Student: The target is a DUF2203 domain-containing protein from unclassified Acidobacteriota: MGSTQGFARLFTVEEANALIPGLRPVVEELLGTFREIRAEIEEAAGQAKLPLGSPELGKHLEERAVAPRLFDKVKRLIERIHSNGCLVNGPEAGLIDFPCLFNNEIVFLCWKYGEPGIGYWHRIPDGFAGRQPLLDLSSPEEGARVH

The starting binder is an antibody Fv: VH: EVQLVESGGGLVQPGGSLRLSCAASGFTPFKPNMNWVRQAPGKGLEWVGEIMNEFARYTTHYAESVKGRFTISRDDSKNSLYLQMNSLKTEDTAVYYCARADSYFEDEDGAPPSLNPWGQGTTVTVSS VL: DIVMTQTPLSLSVTPGQPASISCKSSQSLLRSNGKSYLNWVLQKPGQSPQRLIYEASNRASGVPDRFSGSGSGTDFTLKISRVEAEDVGVYYCMQNLKLYTFGQGTKLEIK

Here is the predicted structure of the unmutated complex.
Amino acid sequence: MGSTQGFARLFTVEEANALIPGLRPVVEELLGTFREIRAEIEEAAGQAKLPLGSPELGKHLEERAVAPRLFDKVKRLIERIHSNGCLVNGPEAGLIDFPCLFNNEIVFLCWKYGEPGIGYWHRIPDGFAGRQPLLDLSSPEEGARVH
Amino acid sequence: EVQLVESGGGLVQPGGSLRLSCAASGFTPFKPNMNWVRQAPGKGLEWVGEIMNEFARYTTHYAESVKGRFTISRDDSKNSLYLQMNSLKTEDTAVYYCARADSYFEDEDGAPPSLNPWGQGTTVTVSS
Amino acid sequence: DIVMTQTPLSLSVTPGQPASISCKSSQSLLRSNGKSYLNWVLQKPGQSPQRLIYEASNRASGVPDRFSGSGSGTDFTLKISRVEAEDVGVYYCMQNLKLYTFGQGTKLEIK
Repeated sequence: MGSTQGFARLFTVEEANALIPGLRPVVEELLGTFREIRAEIEEAAGQAKLPLGSPELGKHLEERAVAPRLFDKVKRLIERIHSNGCLVNGPEAGLIDFPCLFNNEIVFLCWKYGEPGIGYWHRIPDGFAGRQPLLDLSSPEEGARVH
Repeated sequence: EVQLVESGGGLVQPGGSLRLSCAASGFTPFKPNMNWVRQAPGKGLEWVGEIMNEFARYTTHYAESVKGRFTISRDDSKNSLYLQMNSLKTEDTAVYYCARADSYFEDEDGAPPSLNPWGQGTTVTVSS
Repeated sequence: DIVMTQTPLSLSVTPGQPASISCKSSQSLLRSNGKSYLNWVLQKPGQSPQRLIYEASNRASGVPDRFSGSGSGTDFTLKISRVEAEDVGVYYCMQNLKLYTFGQGTKLEIK
């Protein structure tokens, strides 16, 4: 199923790991922004005595000024992550995928916020749930070619 | 509460074309992935396809039975979802529902979200 | 792809009695996160589908507690502890692990 079309960049394990220190604070801010959005919606709904999801709630949120800034912030943070050539594949869970060429197949190197570095990979159709460990990353032979 | 209303159904001859619309109302902080599901007379539910949101760059997926003939699109500024149906066959006769992904993003396993809510449906009849 | 098989396809129940519907998937719907990607959907006569259960056992908002879902992996069950007249309709299981597929449906009728 792998295709190089639509991927801006292919990563080695080393290249992906090199980005993680810079990505970590961006993903942390993204997760924090989602928490702020949830709190803002809940507060606005409570104050307006409106059910979550009602059309009137959107108008009240726009009047509060904070909500549009938070929505734009999520968009900007996701764009920053994508600009590195990696993909956000579960932004509320902090999942980042790095396209990688392995055995003539494009796979994803997989990182979840909180993990120390790239320790897993998966085939594109298998998703995060189907991810498999890499070899010991301290080994001189370590790399994406291991399953 | 989010509500979905389909429109554009009608009678069409085999080989013809028809465009369905689905209007969403209610507040959502982001626009969710959207789906079409159909039900032929006296039959069960059949997923037709999805279009993902802007964060997934509007990627589409289709059931094999409609691939190449149906195209899903959306206009987020109008809160609208569309199904363009071409080269229609009698077996495409069905009530067509739109259904919303109940989360804005896939979960930590990359699985698509559950579907909720569903619209009221619009009927397409393909007959000579 | 993932095939969903329901049994029985039709069920007649006396009001106040329990009902049970089985759904089997051709592949495991359980992932390492502990979730099973299985839903139950009800279509009442003349109405659009409505979600009853997600993640095998979680009731959707507004669904009465007489409905319960159980199972994991490939075998799933929907139980109605005491069937009421409003429960008539067609019940579908649906997997959402790889896109979406539905079972054939189980029609529940009142005797």

How does it sit?

Tutor: All structures and outcomes here are predictions, not measurements. Numbering is sequential along each chain; binder residues carry VH or VL, and the rest are the target's. VH Phe27, VH Pro29, VH Phe30 and VH Phe55 rest against hydrophobic helix residues, including Phe34, Ile41, Leu61 and Ile78. VH Phe105 reaches Pro91 and Glu92, while VL Arg31 meets Ala129 in a loop.

Student: Suppose we change VL arginine 31 to leucine. Would the binder be poorer?

Tutor: No, it is predicted to be far better, and becomes the best design so far. Both side chains touch Ala129, whose methyl group probably suits leucine better than charged arginine. Elsewhere, VH Glu1 gains packing around Gly53.

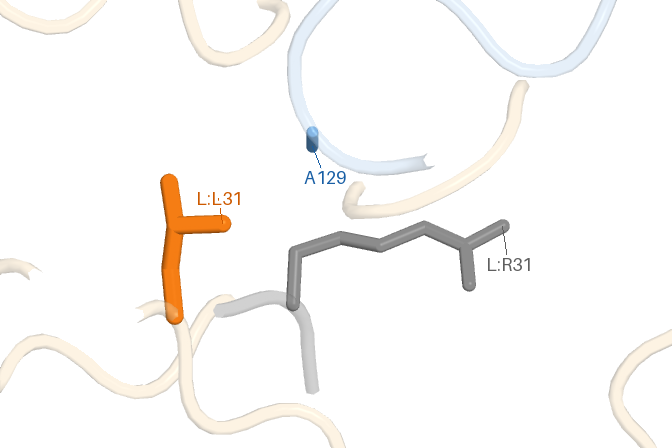
VL arginine 31 to leucine beside Ala129, with the old side chain gray, the new one orange and the target's residues blue. Here and below, any dashes link polar atoms that lie close in one sampled model; the text counts only contacts that most of the models share.

Student: Building on that, does VH phenylalanine 27 to tyrosine, with VL leucine 99 to tyrosine, weaken binding?

Tutor: Yes, greatly, in the prediction. VH Tyr27 keeps Gly58 and Leu61 but loses Ile41 and the backbone hydrogen bond with Gly53; its hydroxyl may fit this nonpolar patch poorly. VL Tyr99 only grazes Pro125, where leucine packs.

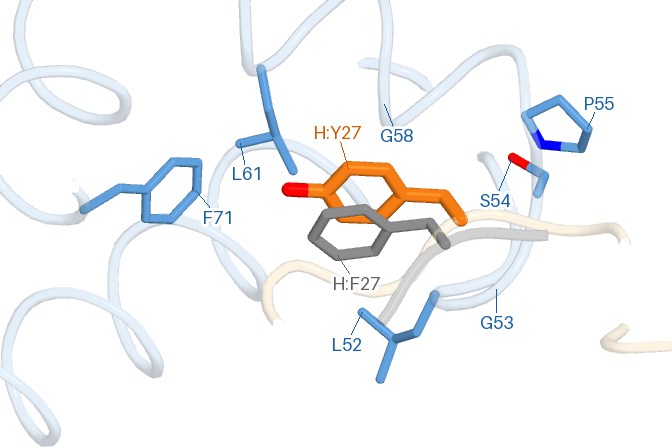
VH phenylalanine 27 to tyrosine near Gly53, Gly58 and Leu61.

Student: How does VH tyrosine 104 to glutamate, with VL leucine 31 to tyrosine, fare against the best design so far?

Tutor: It is expected to fare far worse. VH Glu104 loses tyrosine's faint touch on Glu92, perhaps because like charges repel. VL Tyr31 adds Phe128 to the Ala129 contact, but the substitutions' effects cannot be separated.

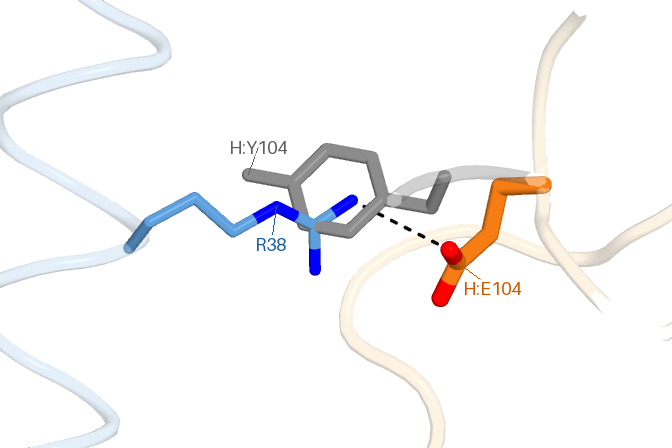
VH tyrosine 104 to glutamate near Arg38, with the old binder laid onto the new pose.

Student: Is VH alanine 56 to threonine, with VH aspartate 109 to asparagine, an upgrade or a downgrade?

Tutor: A large predicted downgrade, with a shifted pose. VH Thr56 loses alanine's backbone hydrogen bond to Val88, possibly because its branched side chain crowds that strand. VH Asn109, like the aspartate, hardly reaches the target.

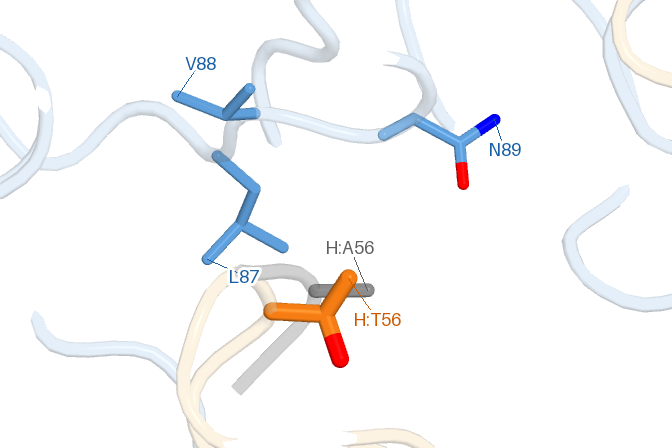
VH alanine 56 to threonine beside Leu87, Val88 and Asn89.

Student: How's binding affected by VH arginine 57 to tyrosine, with VH glutamate 106 to glycine?

Tutor: Very negatively, as modelled. VH Tyr57 still lies against His82 and Leu87 but lacks arginine's hydrogen bond to the His82 backbone, and neighboring VH Ala56 loses its Val88 bond. VH Gly106 turns a glancing Glu92 contact into a hydrogen bond.

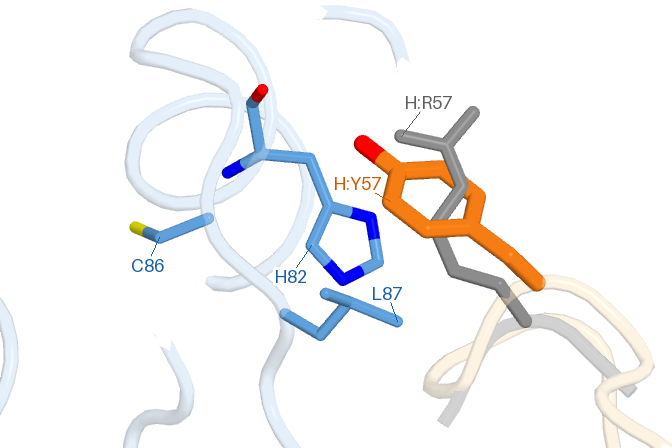
VH arginine 57 to tyrosine beside His82 and Leu87.

Student: Suppose we change VH alanine 56 to serine and VH tyrosine 104 to glutamate. Would the binder be poorer?

Tutor: Yes, it is predicted to be far poorer. Even small, polar serine loses the Val88 backbone bond, and glutamate again finds no steady partner where tyrosine brushes Glu92. Either could be responsible.

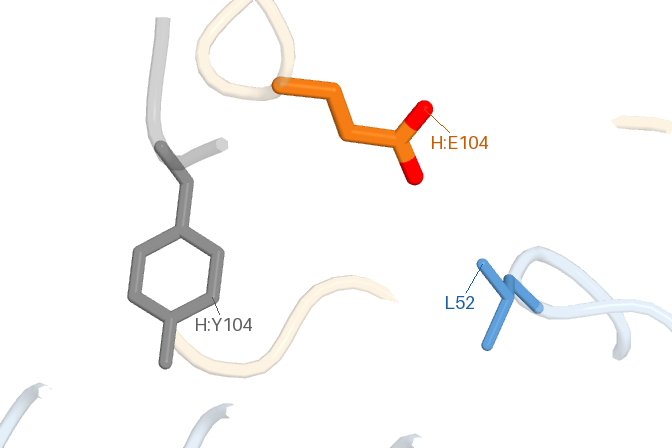
VH tyrosine 104 to glutamate near Leu52, with the old binder laid onto the new pose.

Student: Does VH phenylalanine 55 to leucine, with VH tyrosine 104 to alanine, weaken binding?

Tutor: Yes, the computed loss is large. VH Phe55 nestles among Phe34, Val74, Ile78, Val88 and Pro91, its backbone bonding to His82 and Val88. Leucine keeps only Ile78, suggesting it underfills this pocket. VH Ala104 has no lasting contact.

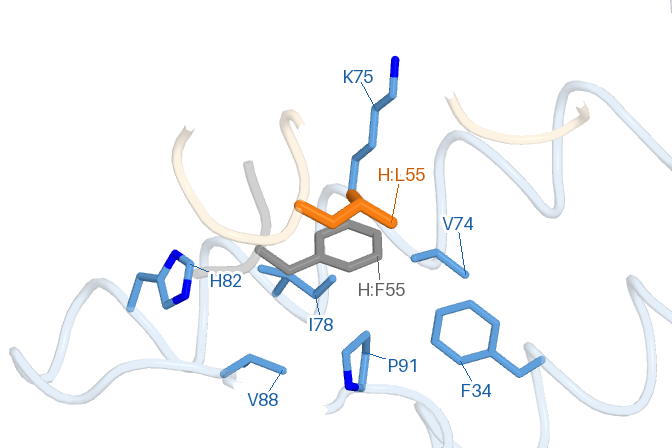
VH phenylalanine 55 to leucine among Phe34, Ile78 and Val88.

Student: How does the mutant with VH tyrosine 104 to arginine and VL leucine 99 to tryptophan fare?

Tutor: Worse, by prediction. Tryptophan keeps the Pro125 packing and adds a hydrogen bond to its backbone, but arginine loses the faint Glu92 contact, and VH Glu1 loses packing. These contacts don't clearly explain the decline.

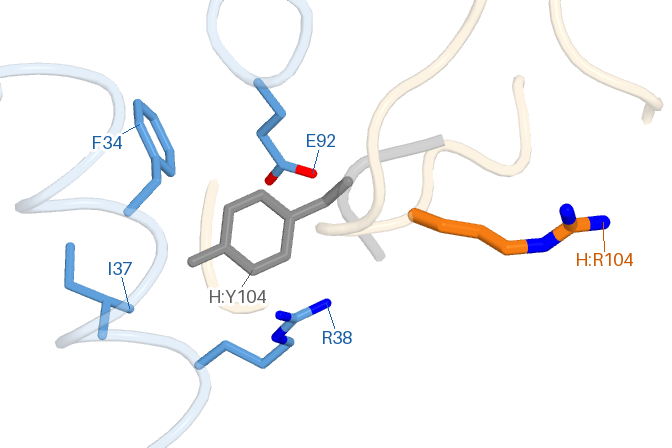
VH tyrosine 104 to arginine near Phe34, Arg38 and Glu92.

Student: Is VH phenylalanine 27 to aspartate, with VH proline 29 to phenylalanine, an upgrade or a downgrade?

Tutor: A steep predicted downgrade, and the binder cannot be placed reliably. Both original residues touch Ile41. Putting charge on that hydrophobic surface, or removing proline's restraint on the loop, could be costly.

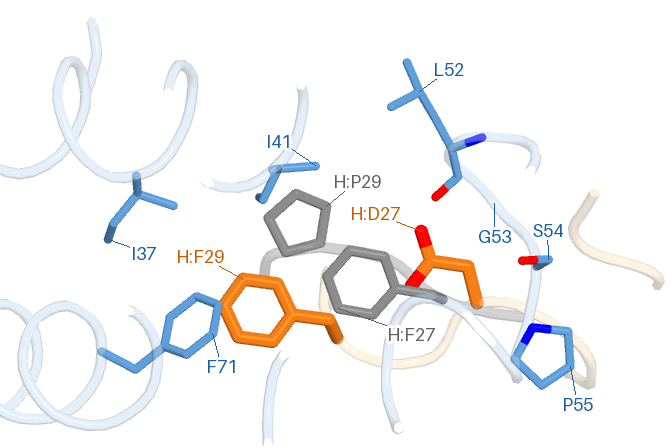
VH phenylalanine 27 to aspartate and VH proline 29 to phenylalanine, laid onto the earlier pose near Ile41, Gly53 and Phe71.

Student: How's binding affected by VH glutamate 106 to glycine, with VL leucine 99 to glycine?

Tutor: Positively, as modelled, making this the best design so far. The VH Gly106 backbone bonds to Glu92, which glutamate only brushes; removing a like charge may allow the approach. VL Gly99 gives up most of leucine's Pro125 contact. Neither substitution can take sole credit.

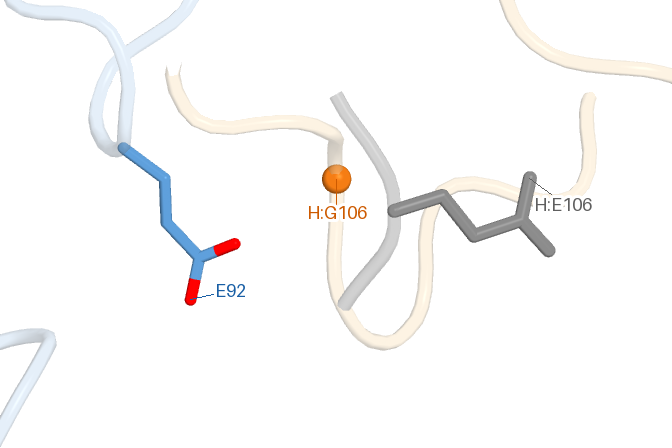
VH glutamate 106 to glycine beside Glu92.

Student: Suppose we add VH tyrosine 104 to lysine and VL leucine 97 to tyrosine. Would that binder be poorer?

Tutor: No, it is predicted to be better, so both carry forward. VL Tyr97 keeps leucine's packing on Ala129 and adds a hydrogen bond to its backbone, while VL Gly99 gains a backbone bond with Pro125. VH Lys104 only skims Glu92, giving up the Ile41 and Leu52 packing that tyrosine has in the preceding design.

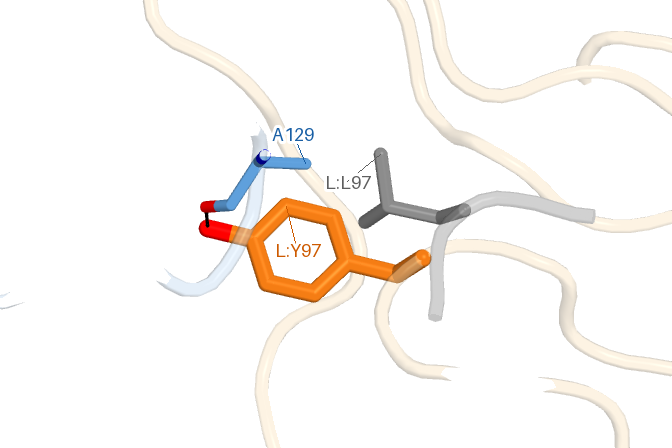
VL leucine 97 to tyrosine beside Ala129.

Student: Does VH glycine 106 to arginine, with VL tyrosine 97 to alanine, weaken binding?

Tutor: Yes, it is expected to. VH Arg106 trades the Glu92 hydrogen bond for contact with like-charged Arg38. VL Ala97 loses both the bond and the packing at Ala129, presumably being too short.

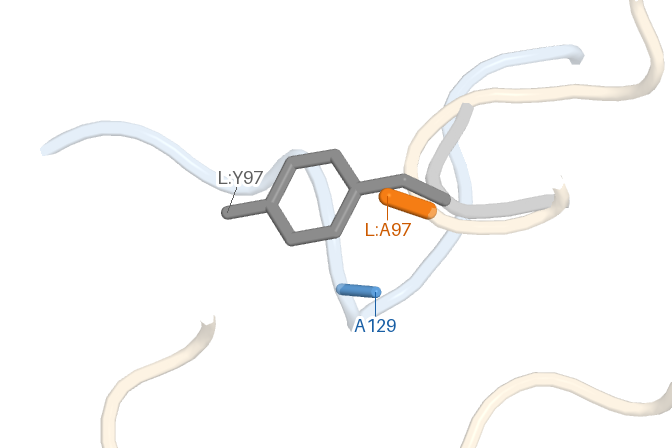
VL tyrosine 97 to alanine beside Ala129.

Student: How does VH arginine 57 to tyrosine, with VL leucine 31 to arginine, fare against the best design so far?

Tutor: Far worse, in the prediction. VH Tyr57 gains a hydrogen bond to His82, but VH Phe55 loses packing and VH Ala56 loses its Val88 bond. VL Arg31 still touches Ala129, though it reverses a substitution that helps on its own.

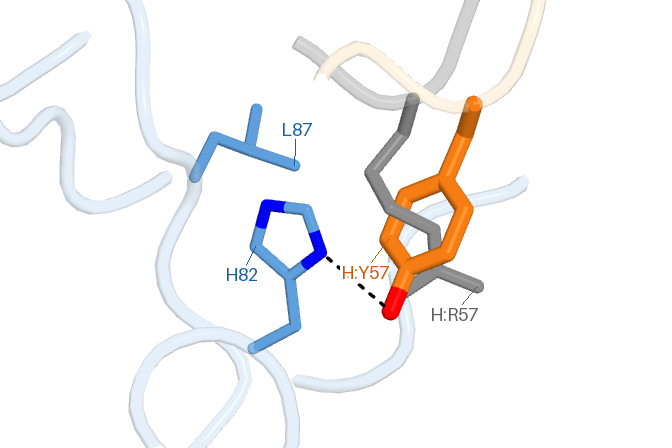
VH arginine 57 to tyrosine against His82 and Leu87.

Student: Is VH glutamate 54 to arginine an upgrade or a downgrade?

Tutor: A large computed downgrade, leaving no trustworthy pose. The glutamate only grazes His82 here, but forms a salt bridge with Lys75 in some other mutants, so that lysine may repel arginine.

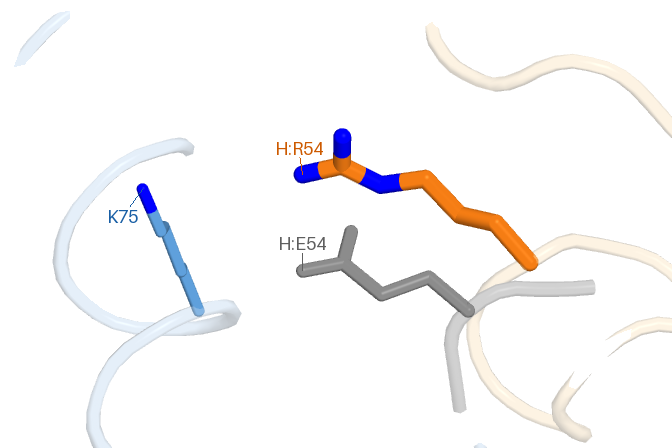
VH glutamate 54 to arginine near Lys75.

Student: How's binding affected by VH aspartate 109 to threonine?

Tutor: It isn't, really, as modelled, so aspartate stays. Both residues merely skirt Ala93 and Phe128, which probably leaves little to gain or lose.

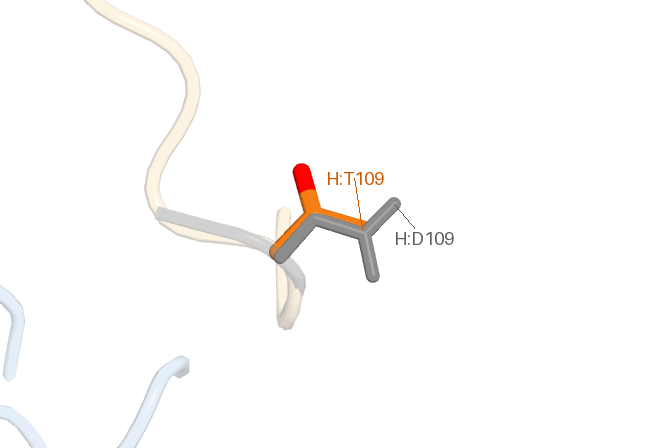
VH aspartate 109 to threonine, with no target residue close enough to draw.

Student: Suppose we change VH proline 29 to isoleucine and VH phenylalanine 55 to glutamine. Would the binder be poorer?

Tutor: Yes, it is predicted to be far poorer, and its placement is uncertain. Polar glutamine probably cannot replace the ring in the hydrophobic pocket, and isoleucine may reshape the loop where proline meets Ile41.

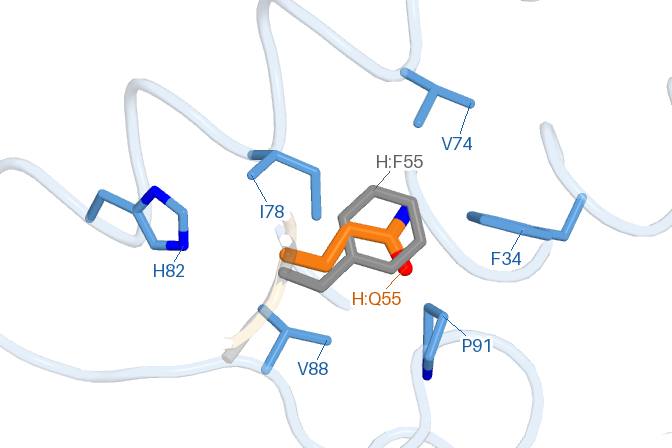
VH phenylalanine 55 to glutamine, laid onto the earlier pose among Phe34, Ile78 and Val88.

Student: Which design is best overall?

Tutor: The one combining VL arginine 31 to leucine, VL leucine 97 to tyrosine, VL leucine 99 to glycine, VH tyrosine 104 to lysine and VH glutamate 106 to glycine. It has a confidently modelled interface and is predicted to bind far better than the start: VH: EVQLVESGGGLVQPGGSLRLSCAASGFTPFKPNMNWVRQAPGKGLEWVGEIMNEFARYTTHYAESVKGRFTISRDDSKNSLYLQMNSLKTEDTAVYYCARADSKFGDEDGAPPSLNPWGQGTTVTVSS VL: DIVMTQTPLSLSVTPGQPASISCKSSQSLLLSNGKSYLNWVLQKPGQSPQRLIYEASNRASGVPDRFSGSGSGTDFTLKISRVEAEDVGVYYCMQNYKGYTFGQGTKLEIK

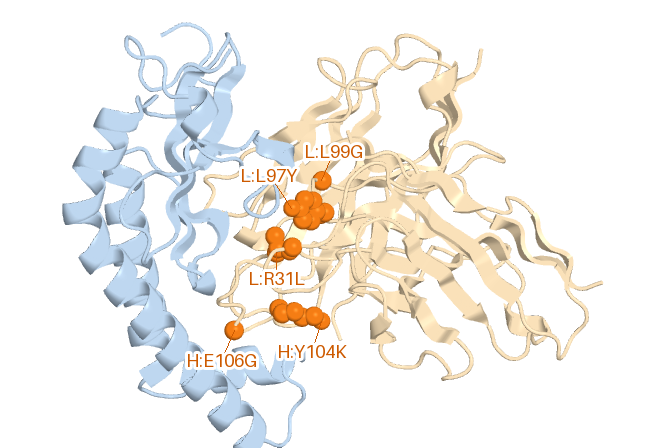
The final complex, with the target pale blue, the binder pale orange and side chains differing from the start as orange spheres.

Student: So what does this target want from a binder?

Tutor: The predictions favor hydrophobic rings against its helices: VH Phe27, VH Pro29, VH Phe30 and VH Phe55. Along the adjoining strand, they favor small VH Ala56, its backbone bonded to Val88, and VH Arg57 over Leu87. Around Ala129, they prefer aliphatic VL Leu31 and hydrogen-bonding VL Tyr97, while VH Gly106 and VL Gly99 offer backbone bonds to Glu92 and Pro125.

They disfavor arginine at VH 54 or VL 31. With less certainty, since these substitutions come in pairs, they also disfavor more polar residues at VH 27, losing the ring at VH 55, enlarging VH 56, tyrosine at VH 57 and negative charge at VH 104.